# Side-chain changes in a minibinder directed at a Nocardia OB-fold protein

The target is a Zn-ribbon domain-containing OB-fold protein from Nocardia, and the sequence used may cover only one domain of it. Its site is a run of β-strands bordered by loops, against which a 91-residue minibinder lays two helices. All structures and outcomes here are computed, with effects read from comparisons of predicted complexes and nothing measured.

Target sequence: MTDTTLLRPDAWQQDGPDRVRLLATRCGHCKHLIFPPAPSCPACWERDRLHIESLPKNGVLHSFTVVHTPGDGIAAPYAVGLIDYDGGVRICGRICGEAPLTAGMPMEAIPGSIREGEHALAGWMFRPVTNSLESS

Starting binder: GNFLEDLLAALLAALEEEFREILEELEDEEGEDAEERRRRARAFLYSIISQLEQLLLLFYGPSIPEDERAVIDVTFKDNKITIRFRIVRIN

This is the structural model for those sequences.
């Protein structure tokens, strides 16, 4: 019986109550950025020149869907999206909050509870970036 | 709607153009950048398949019997990509 599971624990680090750093493998040979992290480069098969690199703070919302069917420990409705990062990485994740979503929005990763209950799961979630200080 | 159907539809829509471009690039075996295109294709496929598998475990893992597992089938036909989710028995 599992109490709480972390979503892909090698792919992120919680860096405070509202901060997540997403992690990827950088291949030192072909320079590709690989998410989730890999023990060998899937692009060029290099195994000895890999290192972990943090993705940028913000990604860009590519697309999303709103799920209306509740799951085991997951209340509906909720959004799941694809977020693009510089370096060619696209990441899937739950989007929290009730703000309207539009493709192209800047998104940031935060920690969150993905599934509640007996098979609780914690991981990263995405939310729209609030940029009051940068008046864009 | 069904969560997996909605998610797969969104993923398929987002991936279709990129898969089409990758397949066209792979057919060009003699181009100056052919090996780099193949590297890009492999990195993309690794990432997408790994994340789709994680999503299946995320949402179906607790409900899948111990003698079964979730499988993603990806097929390419008529310049379209079809992604299907299945539960299969472990032998």
């Amino acid at each position: 019986m599992t109490d709480t599971t972390l979503l892909r624990p090698d792919a992120w680090q919680q860096d405070g109550p509202d901060r997540v750093r997403l992690l990827a493998t950088r291949c030192g040979h072909c320079k590709h950025l690989i998410f989730p992290p890999a023990p060998s480069c899937p692009a060029c098969w290099e195994r000895d020149r890999l290192h972990i690199e943090s993705l940028p703070k913000n990604g860009v919302l590519h697309s999303f869907t709103v799920v209306h069917t509740p799951g085991d420990g997951i209340a509906a409705p909720y959004a799941v999206g694809l977020i693009d990062y510089d370096g060619g990485v696209r990441i899937c994740g739950r989007i929290c909050g009730e703000a309207p979503l539009t493709a192209g929005m800047p998104m940031e990763a935060i920690p969150g509870s993905i599934r509640e209950g007996e098979h609780a799961l914690a991981g990263w979630m995405f939310r729209p970036v609030t940029n009051s200080l940068e008046s864009s | 709607g069904n969560f997996l159907e909605d998610l797969l539809a969104a993923l398929l829509a987002a991936l279709e153009e990129e898969f089409r471009e990758i397949l066209e690039e792979l057919e060009d075996e003699e181009g100056e950048d052919a090996e780099e295109r193949r590297r890009r294709a492999r990195a993309f496929l690794y990432s997408i398949i790994s994340q789709l598998e994680q999503l299946l475990l995320l949402f179906y893992g607790p409900s899948i019997p111990e003698d079964e597992r979730a499988v993603i089938d990806v097929t390419f036909k008529d310049n379209k990509i079809t992604i299907r989710f299945r539960i299969v028995r472990i032998n």

Each variant is built on the running best and compared with it. All changes are in the binder.

## The zinc-ribbon contact and the helix surfaces

With p.Arg42Ile, computed binding goes down. Binder Arg42, in helix 2, hydrogen-bonds to the backbone of target Ala43 and rests against that residue and Trp45. Isoleucine is shorter and has no side-chain donor, which may explain the loss, although the variant cannot be placed reliably on the target.

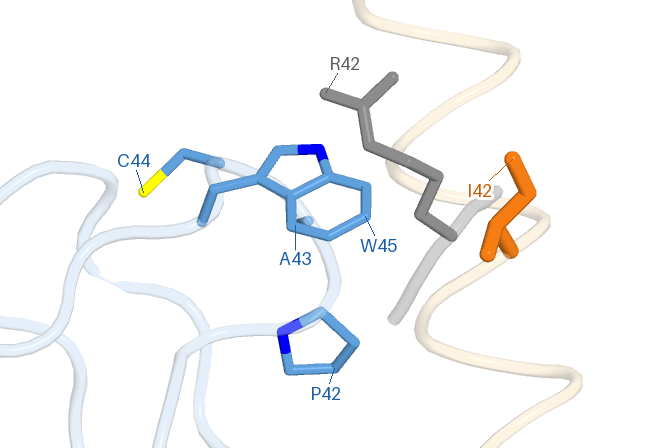
p.Arg42Ile beside target Ala43 and Trp45, with the old side chain gray, the new one orange and target residues blue. Each close-up shows one of several predicted models, with close polar atoms joined by dashes; the discussion ignores those that don't recur across predictions.

The helix 1 change p.Glu5Ala leaves the prediction essentially level. Neither side chain makes a lasting target contact, so this charge appears dispensable. The starting design remains the running best.

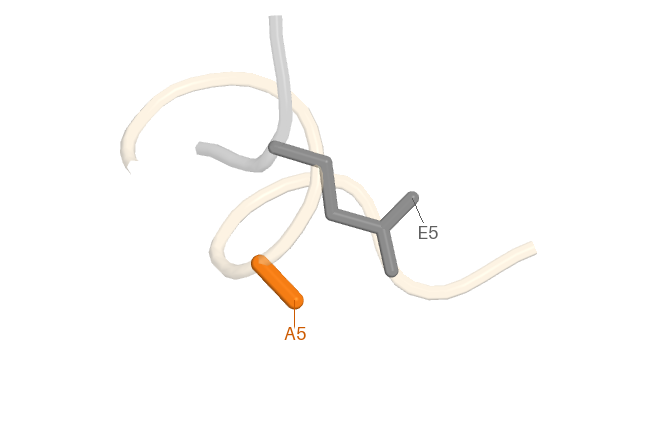
p.Glu5Ala, with no target residue near enough to draw.

p.Arg39Gly also scores about even and is not kept. In helix 2, arginine leans on target Ala43, whereas glycine only grazes Pro42 and Ala43. Binder Glu36 also loses its hydrogen bond to target His32, while binder Leu7 gains target Val67. The Arg39 contact seems to contribute little.

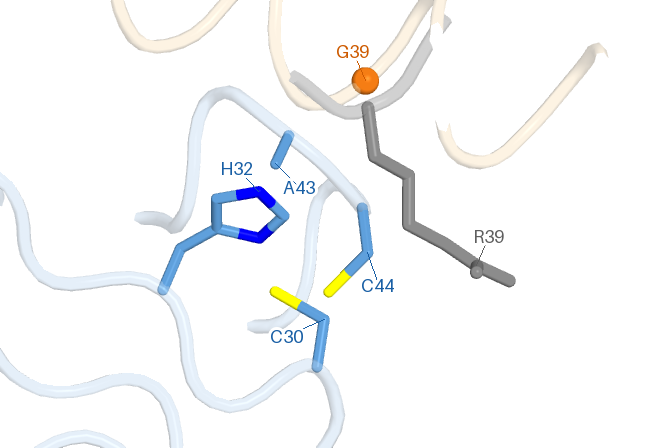
p.Arg39Gly near target Cys30, His32, Ala43 and Cys44.

The pair p.Arg42His/p.Gln51Ser scores far below the running best, with no dependable binding geometry. Besides removing Arg42, it shortens binder Gln51, whose amide hydrogen-bonds to the backbone of target Arg90 and Cys92 while the side chain lies against Phe35 and Ile91. Serine probably cannot reach as far, but the two effects are not separated.

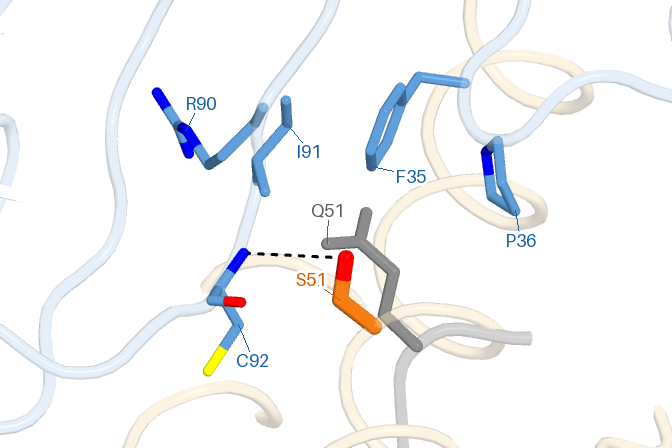
p.Gln51Ser with target Phe35, Pro36, Arg90, Ile91 and Cys92.

p.Phe3Tyr/p.Leu11Ile/p.Ala43Tyr/p.Tyr46Trp comes out behind in the prediction. In helix 1, position 3 moves from target Val67 and Tyr78 to the Thr69–Gly71 loop, and position 11 leaves target Leu82. In helix 2, the new Tyr43 covers target His32–Ile34 and hydrogen-bonds to the Leu33 backbone. Binder Trp46 keeps target Ile34 and Pro42 but lacks the tyrosine's hydrogen bonds to the backbone of Pro36 and Pro37. The added aromatic contact evidently does not offset the losses.

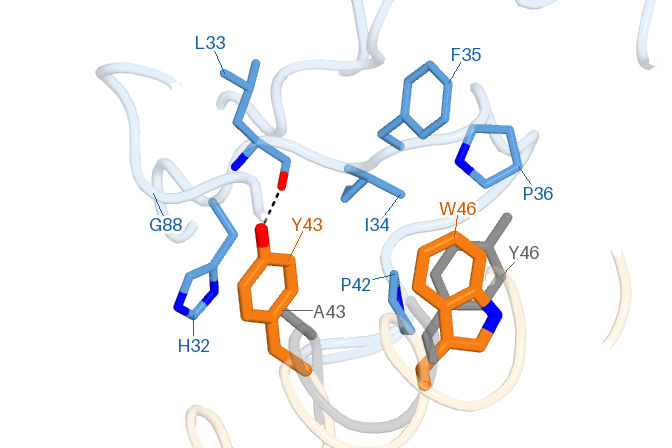
p.Tyr46Trp and p.Ala43Tyr along target His32–Pro36 and Pro42.

## Packing along the two helices

p.Leu58Phe makes no appreciable difference to computed binding. Late in helix 2, both residues touch target Leu7 and Leu121 and hydrogen-bond through their backbone to target Arg115. The ring fits but finds no new partner, and leucine stays.

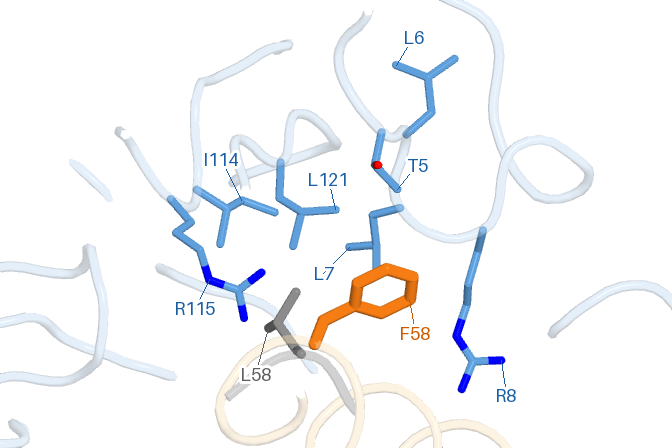
p.Leu58Phe among target Leu7, Arg115 and Leu121.

On its own, p.Leu11Ile ties with the running best in the prediction and is set aside. The β-branched side chain gives up target Leu82 and finds no stable replacement. Binder Phe3 loses target Tyr78, while binder Gln51 gains packing on Cys92. This change alone therefore does not account for the earlier decline that included it.

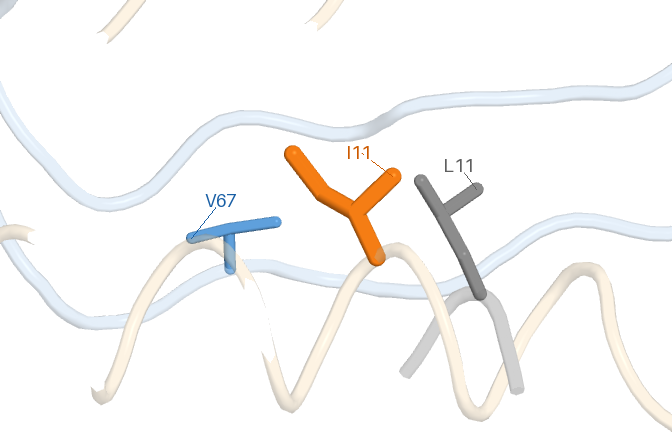
p.Leu11Ile near target Val67, with the old binder overlaid on the new pose.

p.Leu11Tyr/p.Glu18Asp/p.Glu36Arg/p.Arg39Ile is predicted to destabilize the complex. Binder Tyr11 trades target Leu82 for Cys92, Asp18 keeps the salt bridge to target Arg90, and Ile39 still meets target Ala43. Binder Arg36 loses the hydrogen bond to target His32, but that bond also vanished without penalty with p.Arg39Gly, so it is an incomplete explanation.

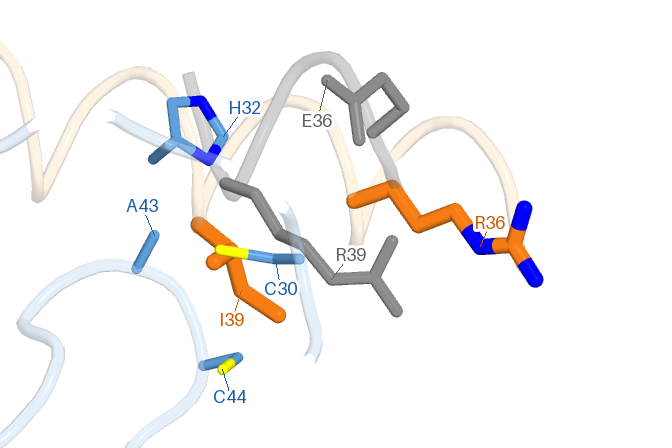
p.Arg39Ile and p.Glu36Arg beside target His32, Ala43 and Cys44.

Computed binding falls sharply with p.Leu15Trp/p.Tyr46Ser/p.Ser50Arg/p.Leu57Ile, and the model settles on no trustworthy arrangement. Binder Leu15 only brushes target Arg90 beforehand, and Leu57 has no regular partner. Plausible causes are removal of the Tyr46 ring from the proline-rich target loop and crowding of target Pro36 by a long arginine at position 50. Neither is tested alone.

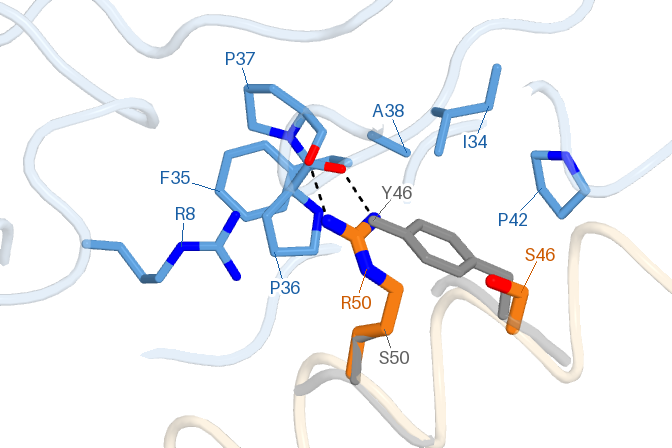
p.Tyr46Ser and p.Ser50Arg facing target Ile34–Ala38 and Pro42.

The single change p.Ser47Leu lands far behind in the prediction and leaves the binder's placement uncertain. Binder Ser47, midway along helix 2, hydrogen-bonds to the backbone of target Phe35. Leucine removes the hydroxyl and adds bulk, so this position probably needs a small polar residue.

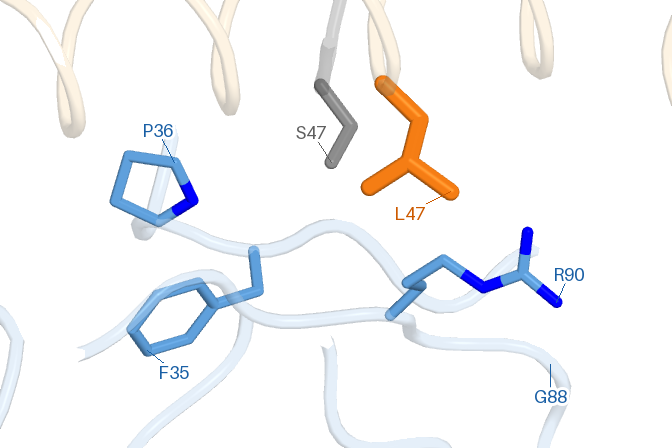
p.Ser47Leu beside target Phe35, Pro36, Gly88 and Arg90.

## Helix 1 and the end of helix 2

p.Leu7Asn/p.Leu8Phe/p.Leu57Glu/p.Phe59His scores above the starting design and becomes the running best. The binder shifts on the target. Its Asn7 leaves target Val80, meets Val67 and forms hydrogen bonds with Thr65 and the His68 backbone. Binder Phe8 covers target Thr65, Val67 and Val80, where leucine had no steady partner. Binder His59 retains target Ile74 and Tyr78 and adds Arg94 and Ile114, while Glu57 stays out of contact.

Binder Leu11 also settles onto target Ser63–Thr65, as Phe3 leaves target Val67 and Tyr78. Helix 1 seems better seated on the strand, though no single change can take the credit.

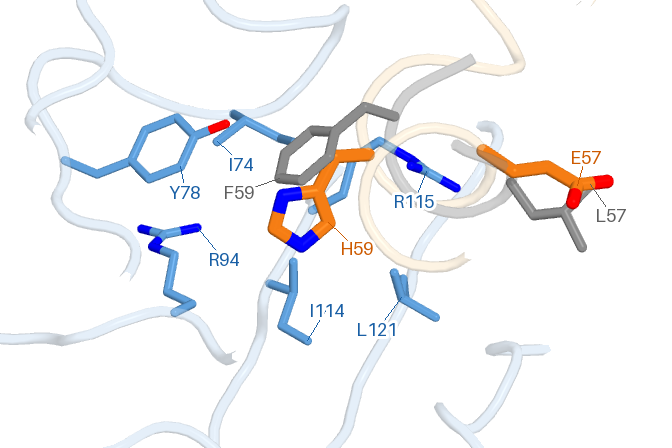
p.Phe59His and p.Leu57Glu near target Ile74, Tyr78, Arg94 and Ile114.

Adding p.Ala10Pro is predicted to stabilize the complex, and it is carried forward. Like alanine, proline only skims target Thr65, now with Phe64 as well. Elsewhere, binder Asn7 gains a hydrogen bond to target Thr69 and binder Leu58 meets Leu121, while binder Ser63 loses its bond to the target Asp72 backbone. Proline usually disrupts a helix, and here it may reshape helix 1 favorably. Its own contacts do not explain the gain.

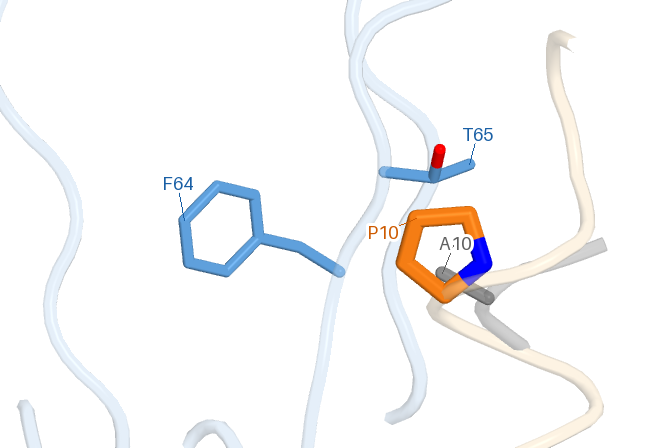
p.Ala10Pro beside target Phe64 and Thr65.

## The Arg90 region and the flanking loops

Computed binding holds steady with p.Glu18Asp/p.Ile81Val, which is not retained. The shorter binder Asp18 keeps the salt bridge to target Arg90 but drops the hydrogen bond and packing that glutamate makes with target His62, suggesting that these matter little. Position 81, in a binder strand, lies outside the interface.

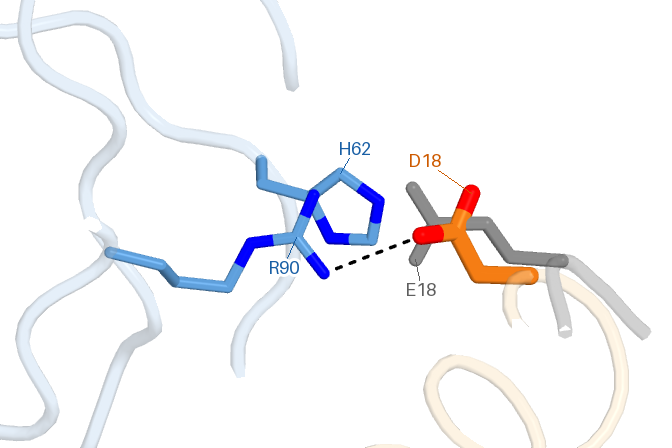
p.Glu18Asp with target His62 and Arg90.

p.Glu66Ser likewise gives a predicted draw, leaving the running best in place. Neither side chain at this binder loop position engages the target. Distant contacts still change: binder Arg42 regains target Ala43, and Glu36 replaces Arg40 as the hydrogen-bond partner of target His32. These peripheral contacts appear to exchange easily.

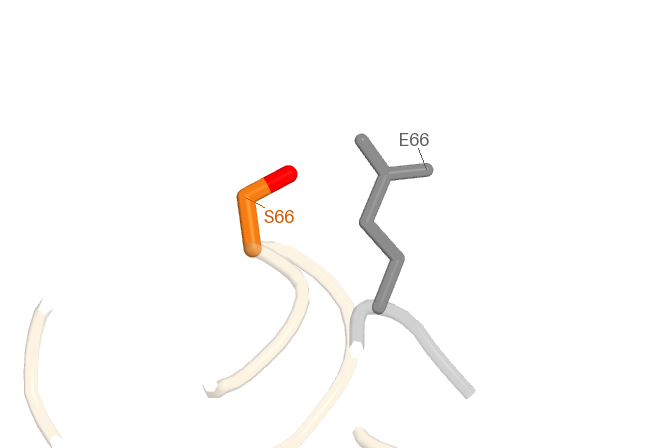
p.Glu66Ser, with the old binder overlaid on the new pose and no target residue within drawing range.

For p.Phe8Lys/p.Gln51His/p.Leu52Met/p.His59Tyr, computed binding drops steeply and no credible complex emerges. Lysine puts a charge where binder Phe8 covers target Val67 and Val80, and histidine replaces the Gln51 amide that bonds to the target backbone. The other changes alter binder Leu52, against target Cys92, and His59, which now hydrogen-bonds to target Tyr78. Any of them could contribute.

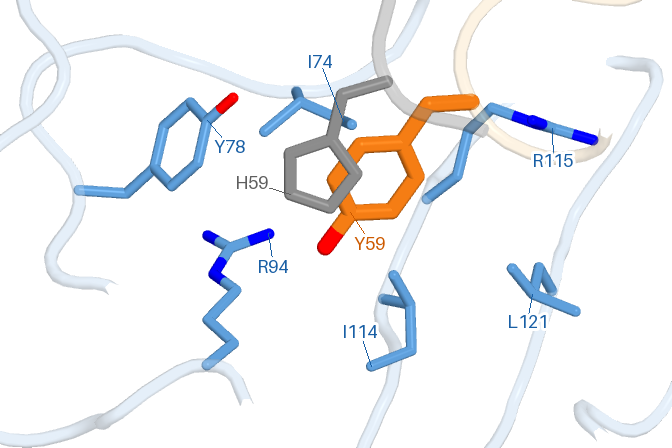
p.His59Tyr among target Ile74, Tyr78, Arg94 and Ile114.

p.Leu11Tyr/p.Phe44Ser/p.Ile48Asp/p.Gln51Tyr also scores far below the running best, with the binder displaced. Its Tyr11 keeps target Leu82 but loses Ser63–Thr65. Binder Ser44 and Asp48 give up the nonpolar packing that phenylalanine and isoleucine make around target Leu82, Val89 and Arg90, and the aspartate forms no lasting salt bridge in return. Binder Tyr51 touches target Cys92 without the glutamine's hydrogen bonds. The center of the interface seems to lose both packing and polar anchoring.

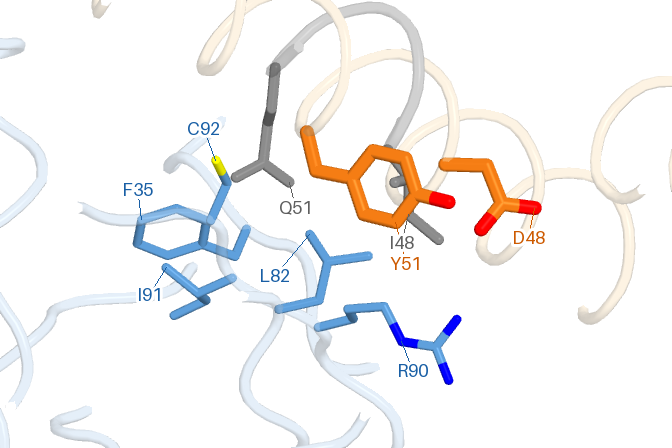
p.Gln51Tyr and p.Ile48Asp near target Phe35, Leu82 and Arg90–Cys92.

The prediction puts p.Leu15Ile/p.Phe19Met/p.Arg40Glu/p.Tyr60Ser behind the running best. Binder Ile15 preserves the contact with target Leu82, and position 19 loses only a glancing touch on Arg90. Binder Glu40 scarcely reaches target His32, to which arginine hydrogen-bonds. Binder Ser60 loses the tyrosine's packing on target Gly71 and its hydrogen bonds to Tyr78 and the Thr69 backbone. The salt bridge from binder Glu18 to target Arg90 also disappears, so the cost may be shared.

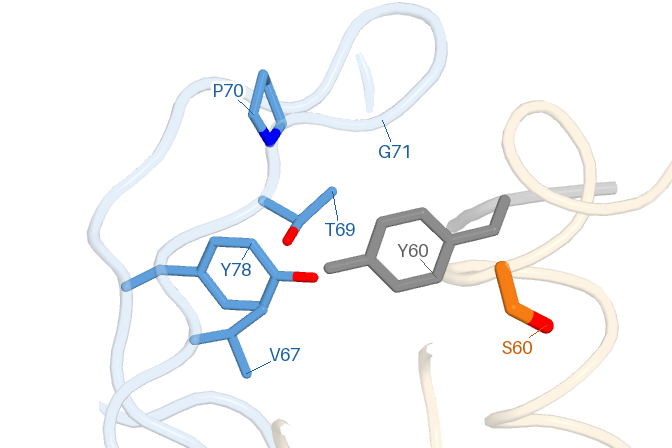
p.Tyr60Ser near target Thr69–Gly71 and Tyr78.

With p.Glu18Asp/p.Leu58Ser, computed binding goes up, and both changes are kept. Binder Asp18 again holds target Arg90 and releases His62. Binder Ser58 gives up packing on target Leu7 and Leu121 but keeps the backbone hydrogen bond to Arg115. Elsewhere, binder Asn7 bonds to the target Thr69 backbone, and binder Arg42 recovers target Ala43 and Trp45. The earlier neutral variant containing Asp18 hints that serine matters, perhaps by letting the helix settle, but serine is not tested alone.

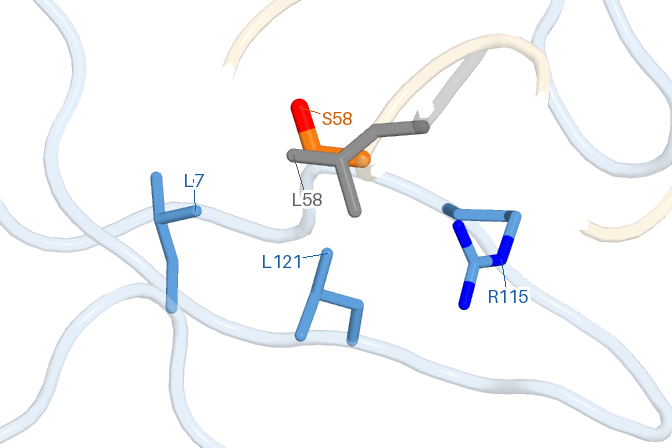
p.Leu58Ser with target Leu7, Arg115 and Leu121.

## The resulting interface

This last variant is the overall best. It carries p.Leu7Asn/p.Leu8Phe/p.Ala10Pro/p.Glu18Asp/p.Leu57Glu/p.Leu58Ser/p.Phe59His, and its confidently modelled complex scores far above that of the starting design.

Final binder: GNFLEDNFAPLLAALEEDFREILEELEDEEGEDAEERRRRARAFLYSIISQLEQLLESHYGPSIPEDERAVIDVTFKDNKITIRFRIVRIN

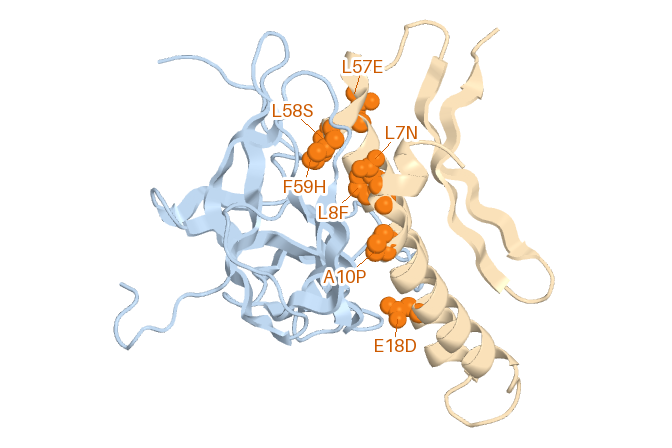
The final complex, with the target pale blue, the binder pale orange and side chains that differ from the start as orange spheres.

The predictions favor a helix 2 that hydrogen-bonds to exposed target backbone. Single changes support a small polar residue at binder position 47, facing target Phe35, and arginine at 42, facing target Ala43. Combined changes suggest keeping binder Gln51 against target Arg90–Cys92, Tyr46 by target Pro42, and nonpolar Phe44 and Ile48 along target Arg90.

In helix 1, the favored set is Asn7 for the target Thr65–Thr69 segment, Phe8 and Leu11 for the nonpolar surface at target Val67, Val80 and Leu82, proline at 10, and an acid at 18 opposite target Arg90. At the end of helix 2, binder His59 and Tyr60 engage the region around target Tyr78 and its neighboring loop. Position 58 bonds through its backbone and needs no large side chain.

The predictions argue most directly against leucine at binder position 47 and isoleucine at 42. Less certainly, they discourage replacing Gln51, shrinking Tyr46 or Tyr60, enlarging Ser50, or placing a charge at 8 or 48.